The starting design is an antibody Fv that sits across the strands and adjoining loops of an HNH endonuclease, with both VH and VL in contact.

Target: MDKLERNDWVLISSPTGRTPKPKVGVVWSANYDGHPVVYVNVMKRDGQISGHLTGYHPSFILESAKTATLLMHKMLRYIEL

Starting design: VH: EVQLLESGGGLVQPGGSLRLSCAASGFTDSKAASSWVRQAPGKGLEWVSAIFSNSGFIYYADSVKGRFTISRDNSKNTLYLQMNSLRAEDTAVYYCAKDTSSKPFFHFWGQGTLVTVSS VL: DIVMTQSPDSLAVSLGERATINCKSSQSRKEDPYASLLLAWYQQKPGQPPKLLIYWASTRASGVPDRFSGSGSGTDFTLTISSLQAEDVAVYYCQQSLTIPYTFGQGTKVEIK

The two are predicted to dock like this:
Amino acid sequence: MDKLERNDWVLISSPTGRTPKPKVGVVWSANYDGHPVVYVNVMKRDGQISGHLTGYHPSFILESAKTATLLMHKMLRYIEL
Amino acid sequence: EVQLLESGGGLVQPGGSLRLSCAASGFTDSKAASSWVRQAPGKGLEWVSAIFSNSGFIYYADSVKGRFTISRDNSKNTLYLQMNSLRAEDTAVYYCAKDTSSKPFFHFWGQGTLVTVSS
Amino acid sequence: DIVMTQSPDSLAVSLGERATINCKSSQSRKEDPYASLLLAWYQQKPGQPPKLLIYWASTRASGVPDRFSGSGSGTDFTLTISSLQAEDVAVYYCQQSLTIPYTFGQGTKVEIK
């Protein structure tokens, strides 16, 4: 996967929980030096960005796209929406 | 090399309006987030509003929601803050601040512009 | 909102001595080990805008002298000036960027004793 940039749309692995459903979010910052971490504004159920950042290891990022529409097109492989 | 310059401050009566501008030069990171941060005389820093780069996501502090509108003109590399229904507690130096897309912290600050709201 | 509380409110330190400023957040995300990294420290000298000193909780910004260091995690963070210099007289602010609204501590004024 190419390096992520701010505003990239991402599909994120749901690593734990009873119903492992991938999350959608927007990259705020990606750091690949030292401690690799991608900070993401995770999308809420109402379609709004949370305004609350969550850090993920880059390996949790399943897909990325430059727009929400492009990401939705790719998501056929990972989730049913 | 990055320079931010605020303008548009001044004296205004309660209920009035002002529009602040922040002109950026030497900065080419189109994905930078831009913020307004204010400081009342003798007081601490308060984040007011931010607009995130190309995504257009916009956030406001509760104290200014419905009264202030942040916007930008990318062709002029300029950030704006439209302030309506001004109150005495809005009196402050207003700074514009920018991050970078790779290091999301306020690396760049302008010199500030004073807004005074009094009768 | 996350409230950032600094202590002390003011601090007088002799030249060459250690100054220590604490910052405590009202919330943390224990499930997210990266949340504490969204912490910055700013220096503001009289009549000047704030200047970024420390970001990622412990990384010095470009041009910041080695005497400045940041540490901490979870809810408790510290800015240390190992050997206070005259030019370090300023107000220091911590700031979280984990969640909107972004919030600053109330500030700590550092003076020469």
């Amino acid at each position: 996967m190419d390096k992520l940039e701010r505003n990239d749309w991402v599909l994120i692995s749901s690593p734990t929980g009873r119903t492992p459903k991938p999350k959608v979010g927007v990259v705020w910052s990606a750091n690949y030096d030292g401690h690799p971490v991608v900070y993401v504004n995770v999308m809420k159920r109402d379609g709004q960005i949370s305004g609350h950042l969550t850090g993920y290891h880059p390996s949790f990022i399943l897909e990325s796209a430059k727009t929400a529409t492009l990401l939705m097109h790719k998501m056929l492989r990972y989730i049913e929406l | 090399e990055v320079q931010l310059l605020e303008s548009g401050g001044g004296l205004v009566q309660p209920g009035g309006s002002l529009r602040l501008s922040c002109a950026a030069s030497g900065f080419t990171d189109s994905k930078a987030a831009s913020s307004w941060v204010r400081q009342a005389p003798g007081k601490g820093l308060e984040w007011v509003s931010a607009i995130f780069s190309n995504s257009g996501f916009i956030y406001y502090a509760d104290s200014v929601k419905g009264r202030f509108t942040i916007s930008r003109d990318n062709s002029k590399n300029t950030l704006y803050l439209q302030m309506n229904s001004l109150r005495a507690e809005d009196t402050a130096v207003y700074y514009c601040a920018k991050d970078t897309s790779s290091k999301p912290f306020f690396h760049f600050w302008g010199q500030g512009t004073l807004v005074t709201v009094s009768s | 909102d996350i409230v950032m509380t600094q202590s002390p409110d003011s601090l007088a330190v002799s030249l060459g001595e250690r100054a220590t400023i604490n910052c405590k957040s009202s919330q943390s995300r224990k499930e997210d080990p990266y949340a504490s990294l969204l912490l910055a420290w700013y220096q503001q000298k009289p009549g000047q805008p704030p200047k970024l000193l420390i970001y990622w909780a412990s990384t010095r910004a470009s041009g910041v002298p080695d005497r400045f260091s940041g540490s901490g995690s979870g809810t408790d963070f510290t800015l240390t000036i190992s050997s206070l210099q005259a030019e370090d007289v300023a107000v220091y602010y911590c700031q979280q960027s984990l969640t909107i609204p972004y919030t600053f501590g109330q500030g700590t004024k550092v003076e020469i004793k």

Residues are numbered sequentially along each chain, not by an antibody scheme. VH lies over the target's Glu5, Arg6 and Trp28, while VL covers Tyr39 and the stretch from Gly51 to Tyr56. All structures and binding effects described here come from computational prediction, not laboratory measurement. Each round modifies the reference, the best design so far.

## Round 1: VH Tyr59 and VL Ser97

Glutamate goes in place of VH Tyr59, which packs on target Gly51, and tyrosine in place of VL Ser97, which grazes target Leu53. The pair is predicted to leave binding about unchanged. Both new side chains only skim the target, suggesting peripheral positions, and neither is kept.

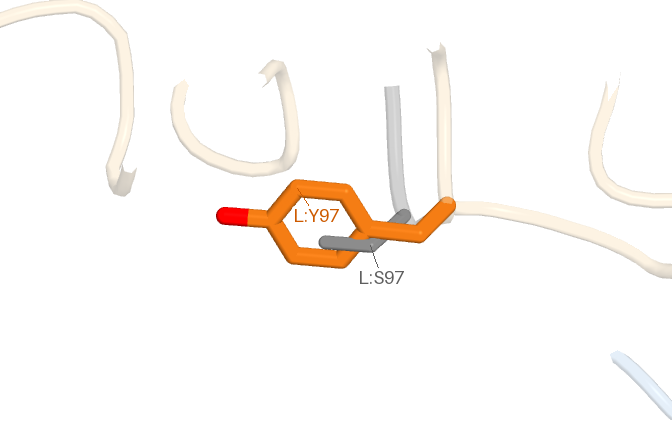
Tyrosine in place of VL Ser97, with the old side chain gray and the new one orange; target residues, blue in the close-ups, are too distant to appear here. Here and below, any dashes link polar atoms that lie close in one sampled model; some don't hold up in repeat predictions, and the text doesn't count them.

## Round 2: VL Thr99

Leucine is tried in place of VL Thr99, which packs and hydrogen-bonds with target His52. This replacement is predicted to diminish binding and is dropped. The variant cannot be placed reliably on the target, so the cause is uncertain, though leucine lacks a hydroxyl to offer the histidine.

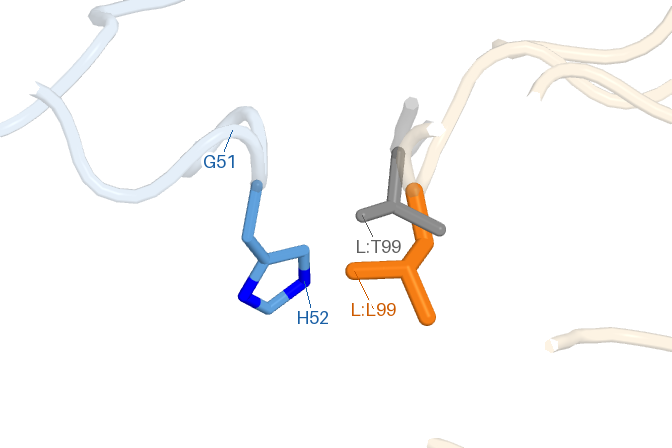
Leucine in place of VL Thr99, with target Gly51 and His52.

## Round 3: VH Phe52 and VL Ile100

This round puts leucine in place of VH Phe52, which rests on target Trp28, and glutamine in place of VL Ile100, which packs on target Gly51 and hydrogen-bonds to it backbone to backbone. Together they are predicted to boost binding, and both enter the reference. Leu52 reaches Arg6 as well as Trp28, and VH Phe57 also settles against Trp28, while Gln100 only brushes Gly51. The smaller leucine may allow closer packing, but neither replacement can be credited separately.

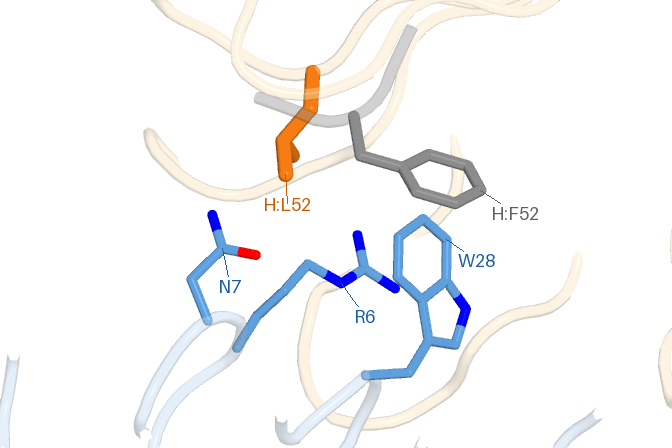
Leucine in place of VH Phe52, with target Arg6, Asn7 and Trp28.

## Round 4: VL Asp32

Lysine stands in place of VL Asp32, which hydrogen-bonds to the backbone of target Gly55. Predicted binding hardly moves, and the reference stays. The lysine finds no lasting partner, so the aspartate's bond appears dispensable.

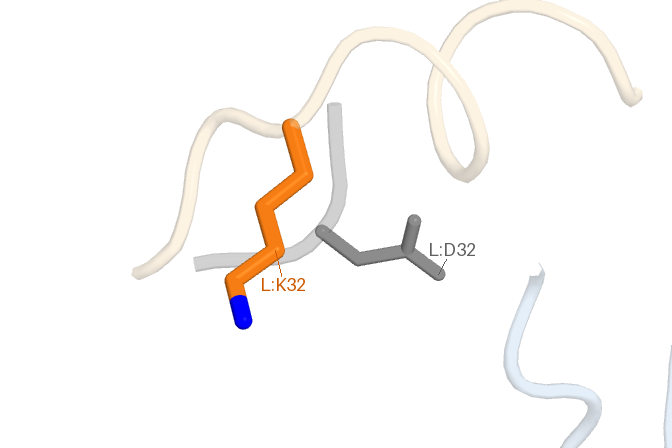
Lysine in place of VL Asp32, with the old binder overlaid on the new pose and no target residue near enough to draw.

## Round 5: VH Pro104

Glutamine is set in place of VH Pro104, which lies against target Trp28 and Ser29. The change is predicted to diminish binding, so proline remains. Glutamine keeps the packing and even adds a hydrogen bond to Ser29, leaving the loss unexplained by contacts. Proline's rigid ring may help shape CDR-H3.

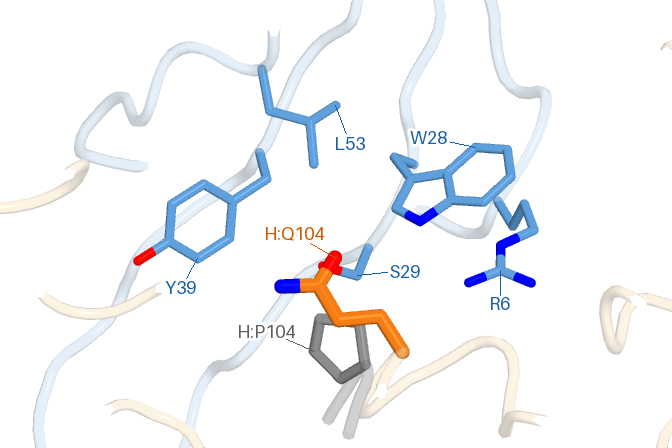
Glutamine in place of VH Pro104, with target residues including Trp28 and Ser29.

## Round 6: VL Leu98

Next comes lysine in place of VL Leu98, which packs on target Leu53 and shares a backbone hydrogen bond with it. Lysine is predicted to boost binding and joins the reference. The backbone pairing survives, and side-chain packing gives way to a hydrogen bond with the Leu53 backbone. A long, flexible donor seems to suit this loop's exposed polar groups.

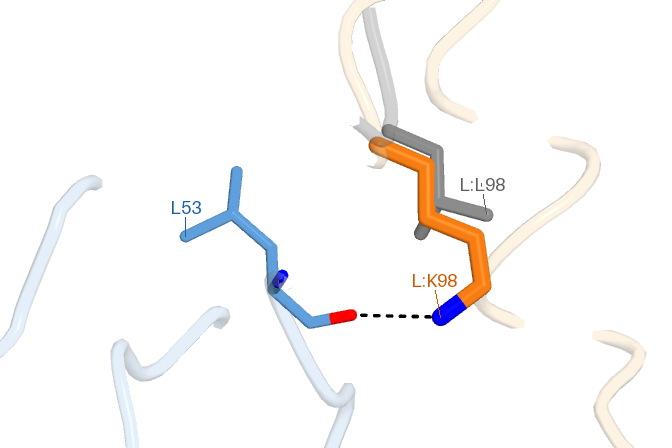
Lysine in place of VL Leu98, with target Leu53.

## Round 7: VH Leu52 and VH Asp99

Phenylalanine returns in place of VH Leu52, which contacts target Arg6 and Trp28, alongside isoleucine in place of VH Asp99, which forms a salt bridge with Arg6. The combination is predicted to diminish binding sharply and is discarded. No dependable pose emerges. Depriving Arg6 of its counter-charge is a plausible cause, although the two effects cannot be separated.

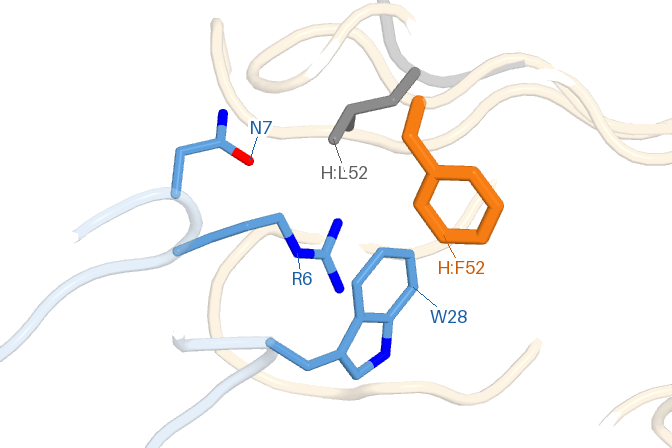
Phenylalanine in place of VH Leu52, overlaid on the earlier pose, with target Arg6, Asn7 and Trp28.

## Round 8: VH Lys31

Arginine goes in place of VH Lys31, which forms a salt bridge with target Glu5, makes a backbone hydrogen bond to Arg6 and lies near the like-charged target Lys66. The prediction is for essentially the same binding, and lysine stays. Arginine preserves both bonds and adds packing on Glu5, so either positive side chain seems to serve.

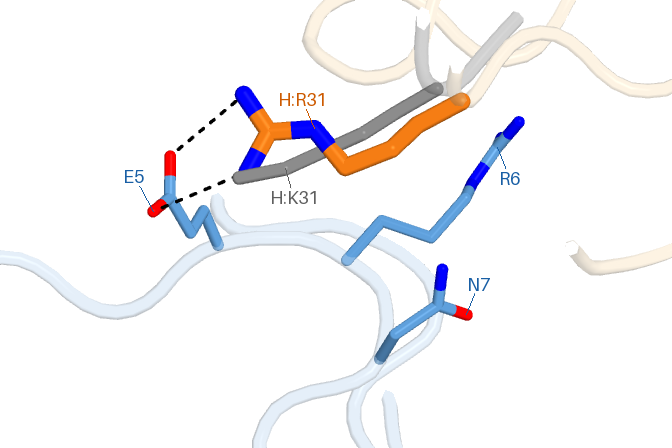
Arginine in place of VH Lys31, with target Glu5, Arg6 and Asn7.

## Round 9: VL Asp32 and VL Ser97

Tryptophan in place of VL Asp32, now just grazing target Thr54, is paired with lysine in place of VL Ser97, at the fringe of target Leu53. These replacements are predicted to diminish binding, and neither is retained. Tryptophan makes no stable contact and lysine remains marginal, so the contacts offer no clear explanation.

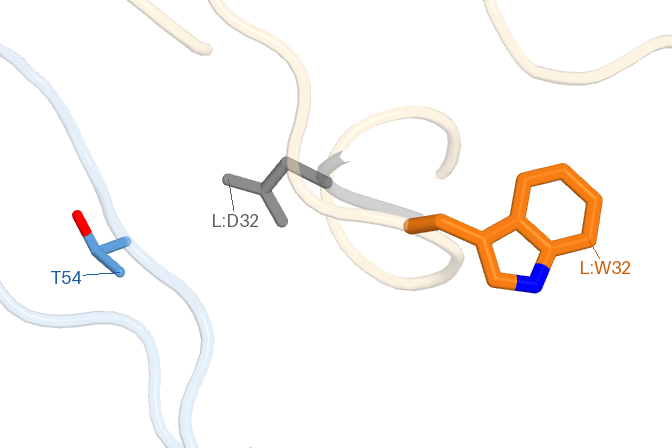
Tryptophan in place of VL Asp32, with target Thr54.

## Round 10: VH Pro104 and VL Leu38

Here glutamine in place of VH Pro104, over target Trp28 and Ser29, accompanies phenylalanine in place of VL Leu38, which packs on target Tyr39 and Leu53. The result is predicted to diminish binding, and the reference holds. The Fv adopts a different pose, with Gln104 on Tyr39 and Phe38 against Val37, Gly55 and Tyr56. Given round 5, losing the proline probably contributes.

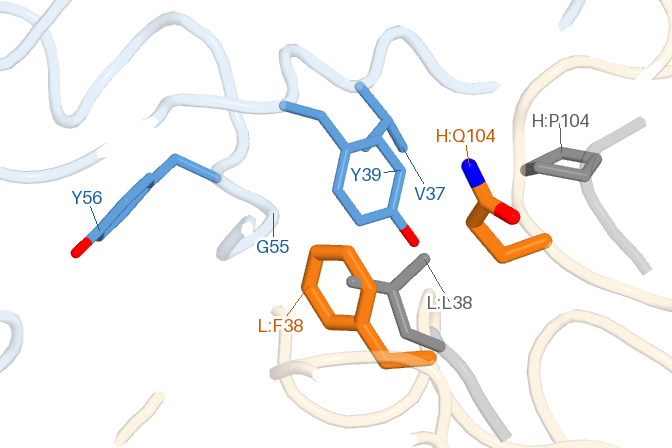
Phenylalanine in place of VL Leu38 and glutamine in place of VH Pro104, with the old binder overlaid on the new pose beside target Val37, Tyr39, Gly55 and Tyr56.

## Round 11: VL Tyr34

Phenylalanine is tried in place of VL Tyr34, which packs on target Val37, Tyr39 and Gly55 and hydrogen-bonds to Tyr39 through its backbone. Removing the hydroxyl is predicted to diminish binding, so tyrosine is kept. The ring's contacts all persist and do not explain the decline, though VL Lys98 loses its side-chain bond to target Leu53.

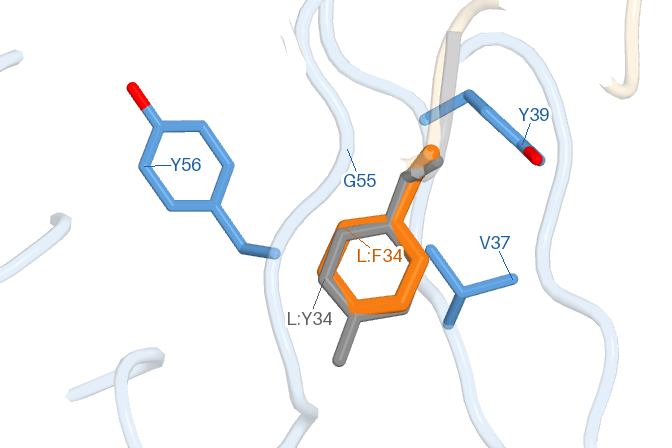
Phenylalanine in place of VL Tyr34, with target Val37, Tyr39, Gly55 and Tyr56.

## Round 12: VH Ser55

Glutamine is introduced in place of VH Ser55, which has no consistent contact with the target. It is predicted to boost binding and is carried forward. Gln55 hydrogen-bonds to the backbone of target Asn7, and both packs and hydrogen-bonds with target Trp9. The longer polar side chain apparently spans a gap that serine cannot.

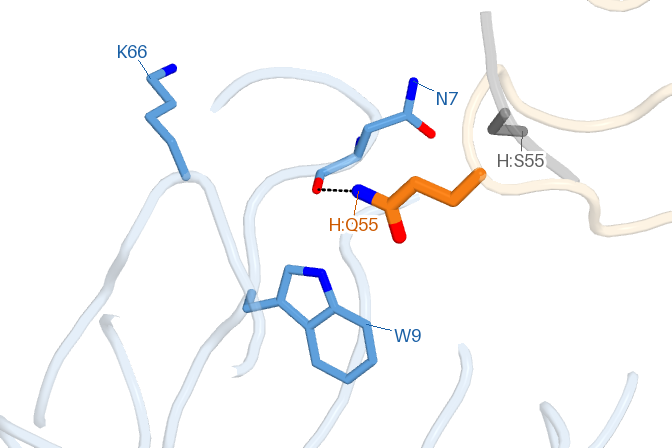
Glutamine in place of VH Ser55, with target Asn7, Trp9 and Lys66.

## Round 13: VH Asp99 and VL Tyr34

Asparagine in place of VH Asp99, the salt-bridge partner of target Arg6, comes with isoleucine in place of VL Tyr34, which covers target Val37, Tyr39 and Gly55. The pair is predicted to diminish binding greatly and is set aside. The variant's position on the target is unresolved. Asparagine keeps aspartate's shape without its charge, which again points toward the salt bridge, but isoleucine may share responsibility.

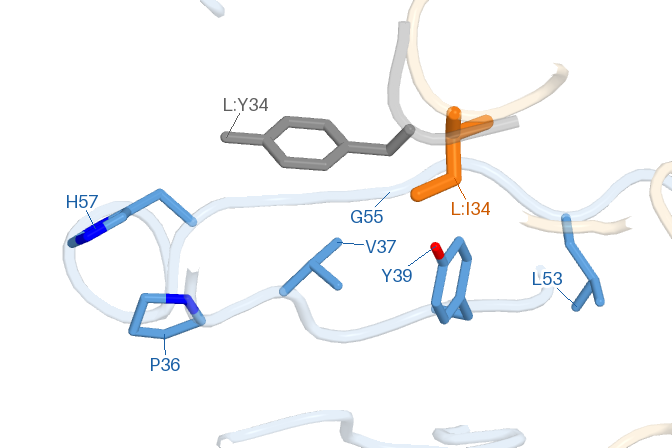
Isoleucine in place of VL Tyr34, overlaid on the earlier pose, with target residues including Val37, Tyr39 and Gly55.

## Round 14: VH Asp99

Glutamate alone goes in place of VH Asp99, which pairs with target Arg6. This small change is predicted to diminish binding severely, and aspartate stays. The salt bridge survives, but VH Lys31 loses its backbone bond to Arg6, VH Ser101 its packing there, and VH Ala33 its contact with target Trp28. The extra methylene probably displaces the surrounding fit, so length appears to matter along with charge.

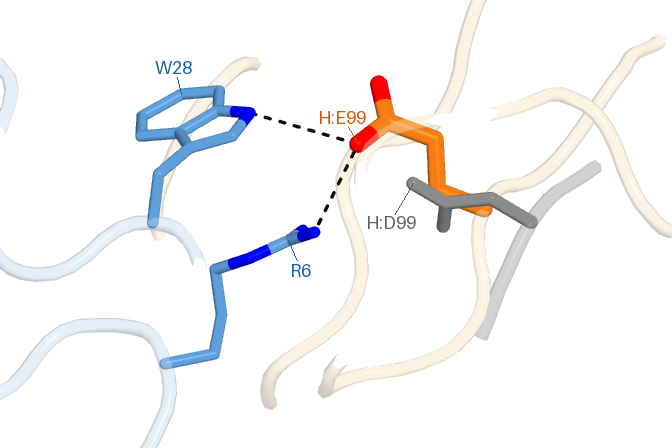
Glutamate in place of VH Asp99, with target Arg6 and Trp28.

## Round 15: VL Leu38

Phenylalanine in place of VL Leu38, which lies on target Tyr39 and Leu53, is now tested by itself. Binding is predicted to stay level, and leucine remains. The ring packs on the same residues, suggesting room for either hydrophobic side chain and further implicating Gln104 in round 10.

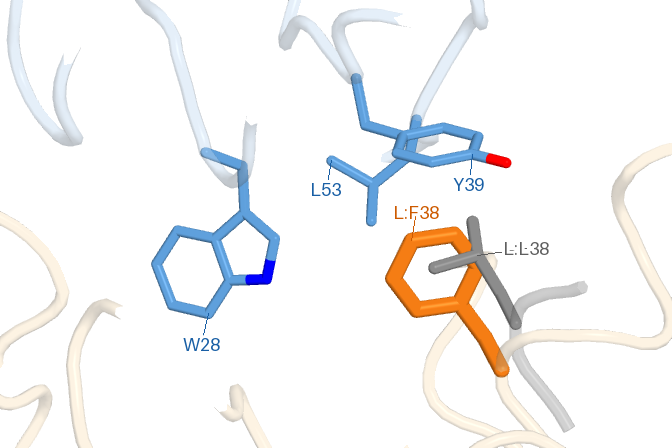
Phenylalanine in place of VL Leu38, with target Trp28, Tyr39 and Leu53.

## Round 16: VH Ser53

Tyrosine is set in place of VH Ser53, which by now only brushes target Asn7. The replacement is predicted to boost binding and becomes part of the reference. Tyr53 packs among target Arg6, Asn7, Val26, Val27, Trp28 and Ile49, hydrogen-bonding to Asn41 and the Val26 backbone. VH Asn54 also engages Asn7, although VH Gln55 gives up its bond to target Trp9. Tyrosine seems to fill a hollow, its ring matching the nonpolar surfaces and its hydroxyl the polar groups.

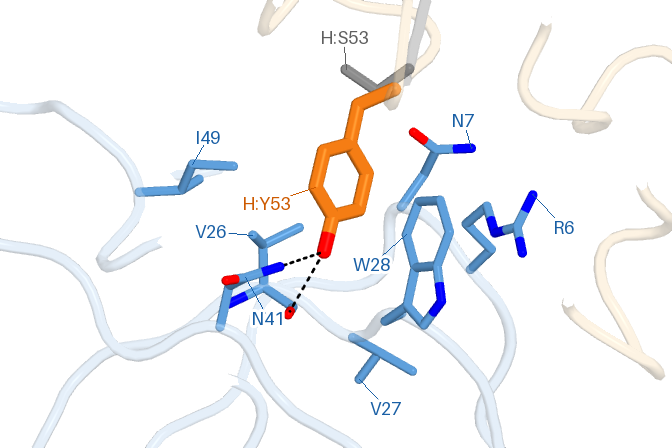
Tyrosine in place of VH Ser53, with target Arg6, Asn7, Val26, Val27, Trp28, Asn41 and Ile49.

## Round 17: VL Tyr34

Threonine stands in place of VL Tyr34, which rests on target Val37, Tyr39 and Gly55. No appreciable change in binding is predicted, and the reference is retained. Threonine keeps the backbone bond to Tyr39 but packs only on Val37, so the ring seems unnecessary here. Unlike phenylalanine and isoleucine, it shares tyrosine's hydroxyl, though no contact establishes a role for that group.

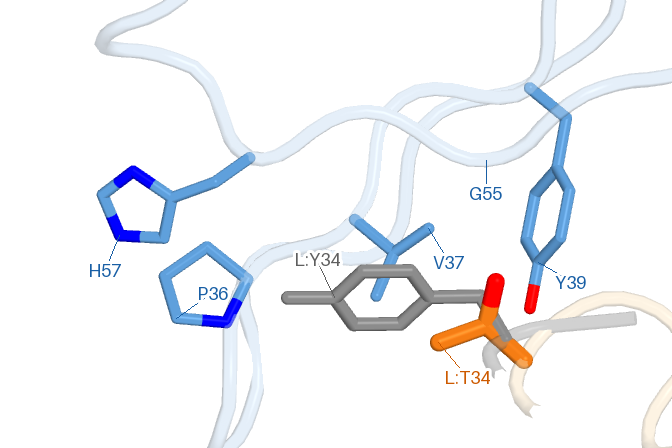
Threonine in place of VL Tyr34, with target residues including Val37, Tyr39 and Gly55.

## Round 18: VH Tyr53

Asparagine goes in place of VH Tyr53, which is lodged among target Arg6, Asn7, Val26 to Trp28, Asn41 and Ile49. It is predicted to diminish binding markedly, so tyrosine stays. Asn53 reaches only Asn7, and VH Asn54 loses its hold on that residue. Like serine, asparagine is probably too short to fill the hollow.

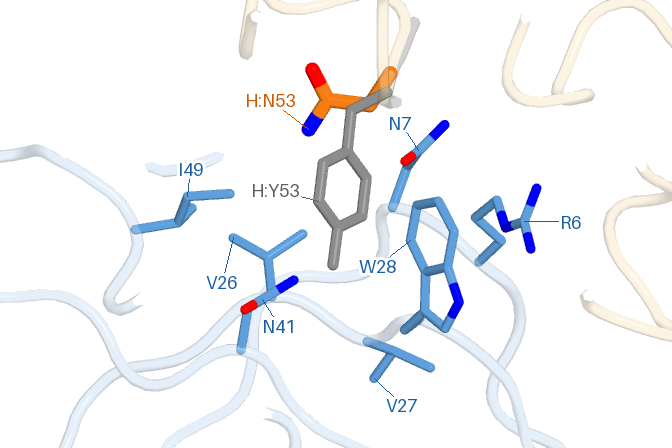
Asparagine in place of VH Tyr53, with target Arg6, Asn7, Val26, Val27, Trp28, Asn41 and Ile49.

## What the target asks of a binder

The best design overall is the reference from round 16, carrying VH Leu52, Tyr53 and Gln55 and VL Lys98 and Gln100. It is predicted to bind far better than the start, with a confidently modelled interface.

Final design: VH: EVQLLESGGGLVQPGGSLRLSCAASGFTDSKAASSWVRQAPGKGLEWVSAILYNQGFIYYADSVKGRFTISRDNSKNTLYLQMNSLRAEDTAVYYCAKDTSSKPFFHFWGQGTLVTVSS VL: DIVMTQSPDSLAVSLGERATINCKSSQSRKEDPYASLLLAWYQQKPGQPPKLLIYWASTRASGVPDRFSGSGSGTDFTLTISSLQAEDVAVYYCQQSKTQPYTFGQGTKVEIK

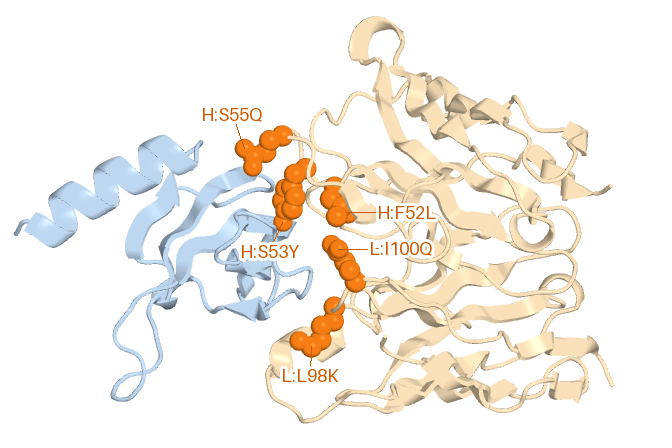
The final complex, with the target pale blue, the binder pale orange and side chains that differ from the start as orange spheres.

The predictions favor a close fit around target Arg6 and Trp28. This means aspartate at VH 99 for the salt bridge, tyrosine at VH 53 to reach Val26 and Asn41, proline at VH 104, and lysine or arginine at VH 31 opposite Glu5. Glutamine at VH 55 helps when introduced, though its contacts do not persist in the final model. VH Leu52 and VL Gln100 are supported only as a pair.

Along the target's Gly51 to Leu53 loop, the predictions favor backbone pairing and hydrogen-bonding side chains, with lysine at VL 98 and threonine at VL 99. Against target Tyr39, VL 38 accepts leucine or phenylalanine, and VL 34 tyrosine or threonine.

They weigh against lengthening or neutralizing VH Asp99, shrinking VH Tyr53, putting glutamine in place of VH Pro104, and removing the hydroxyl at VL 34 or 99. Added bulk or charge at the marginal VL 32 and 97 brings no predicted gain.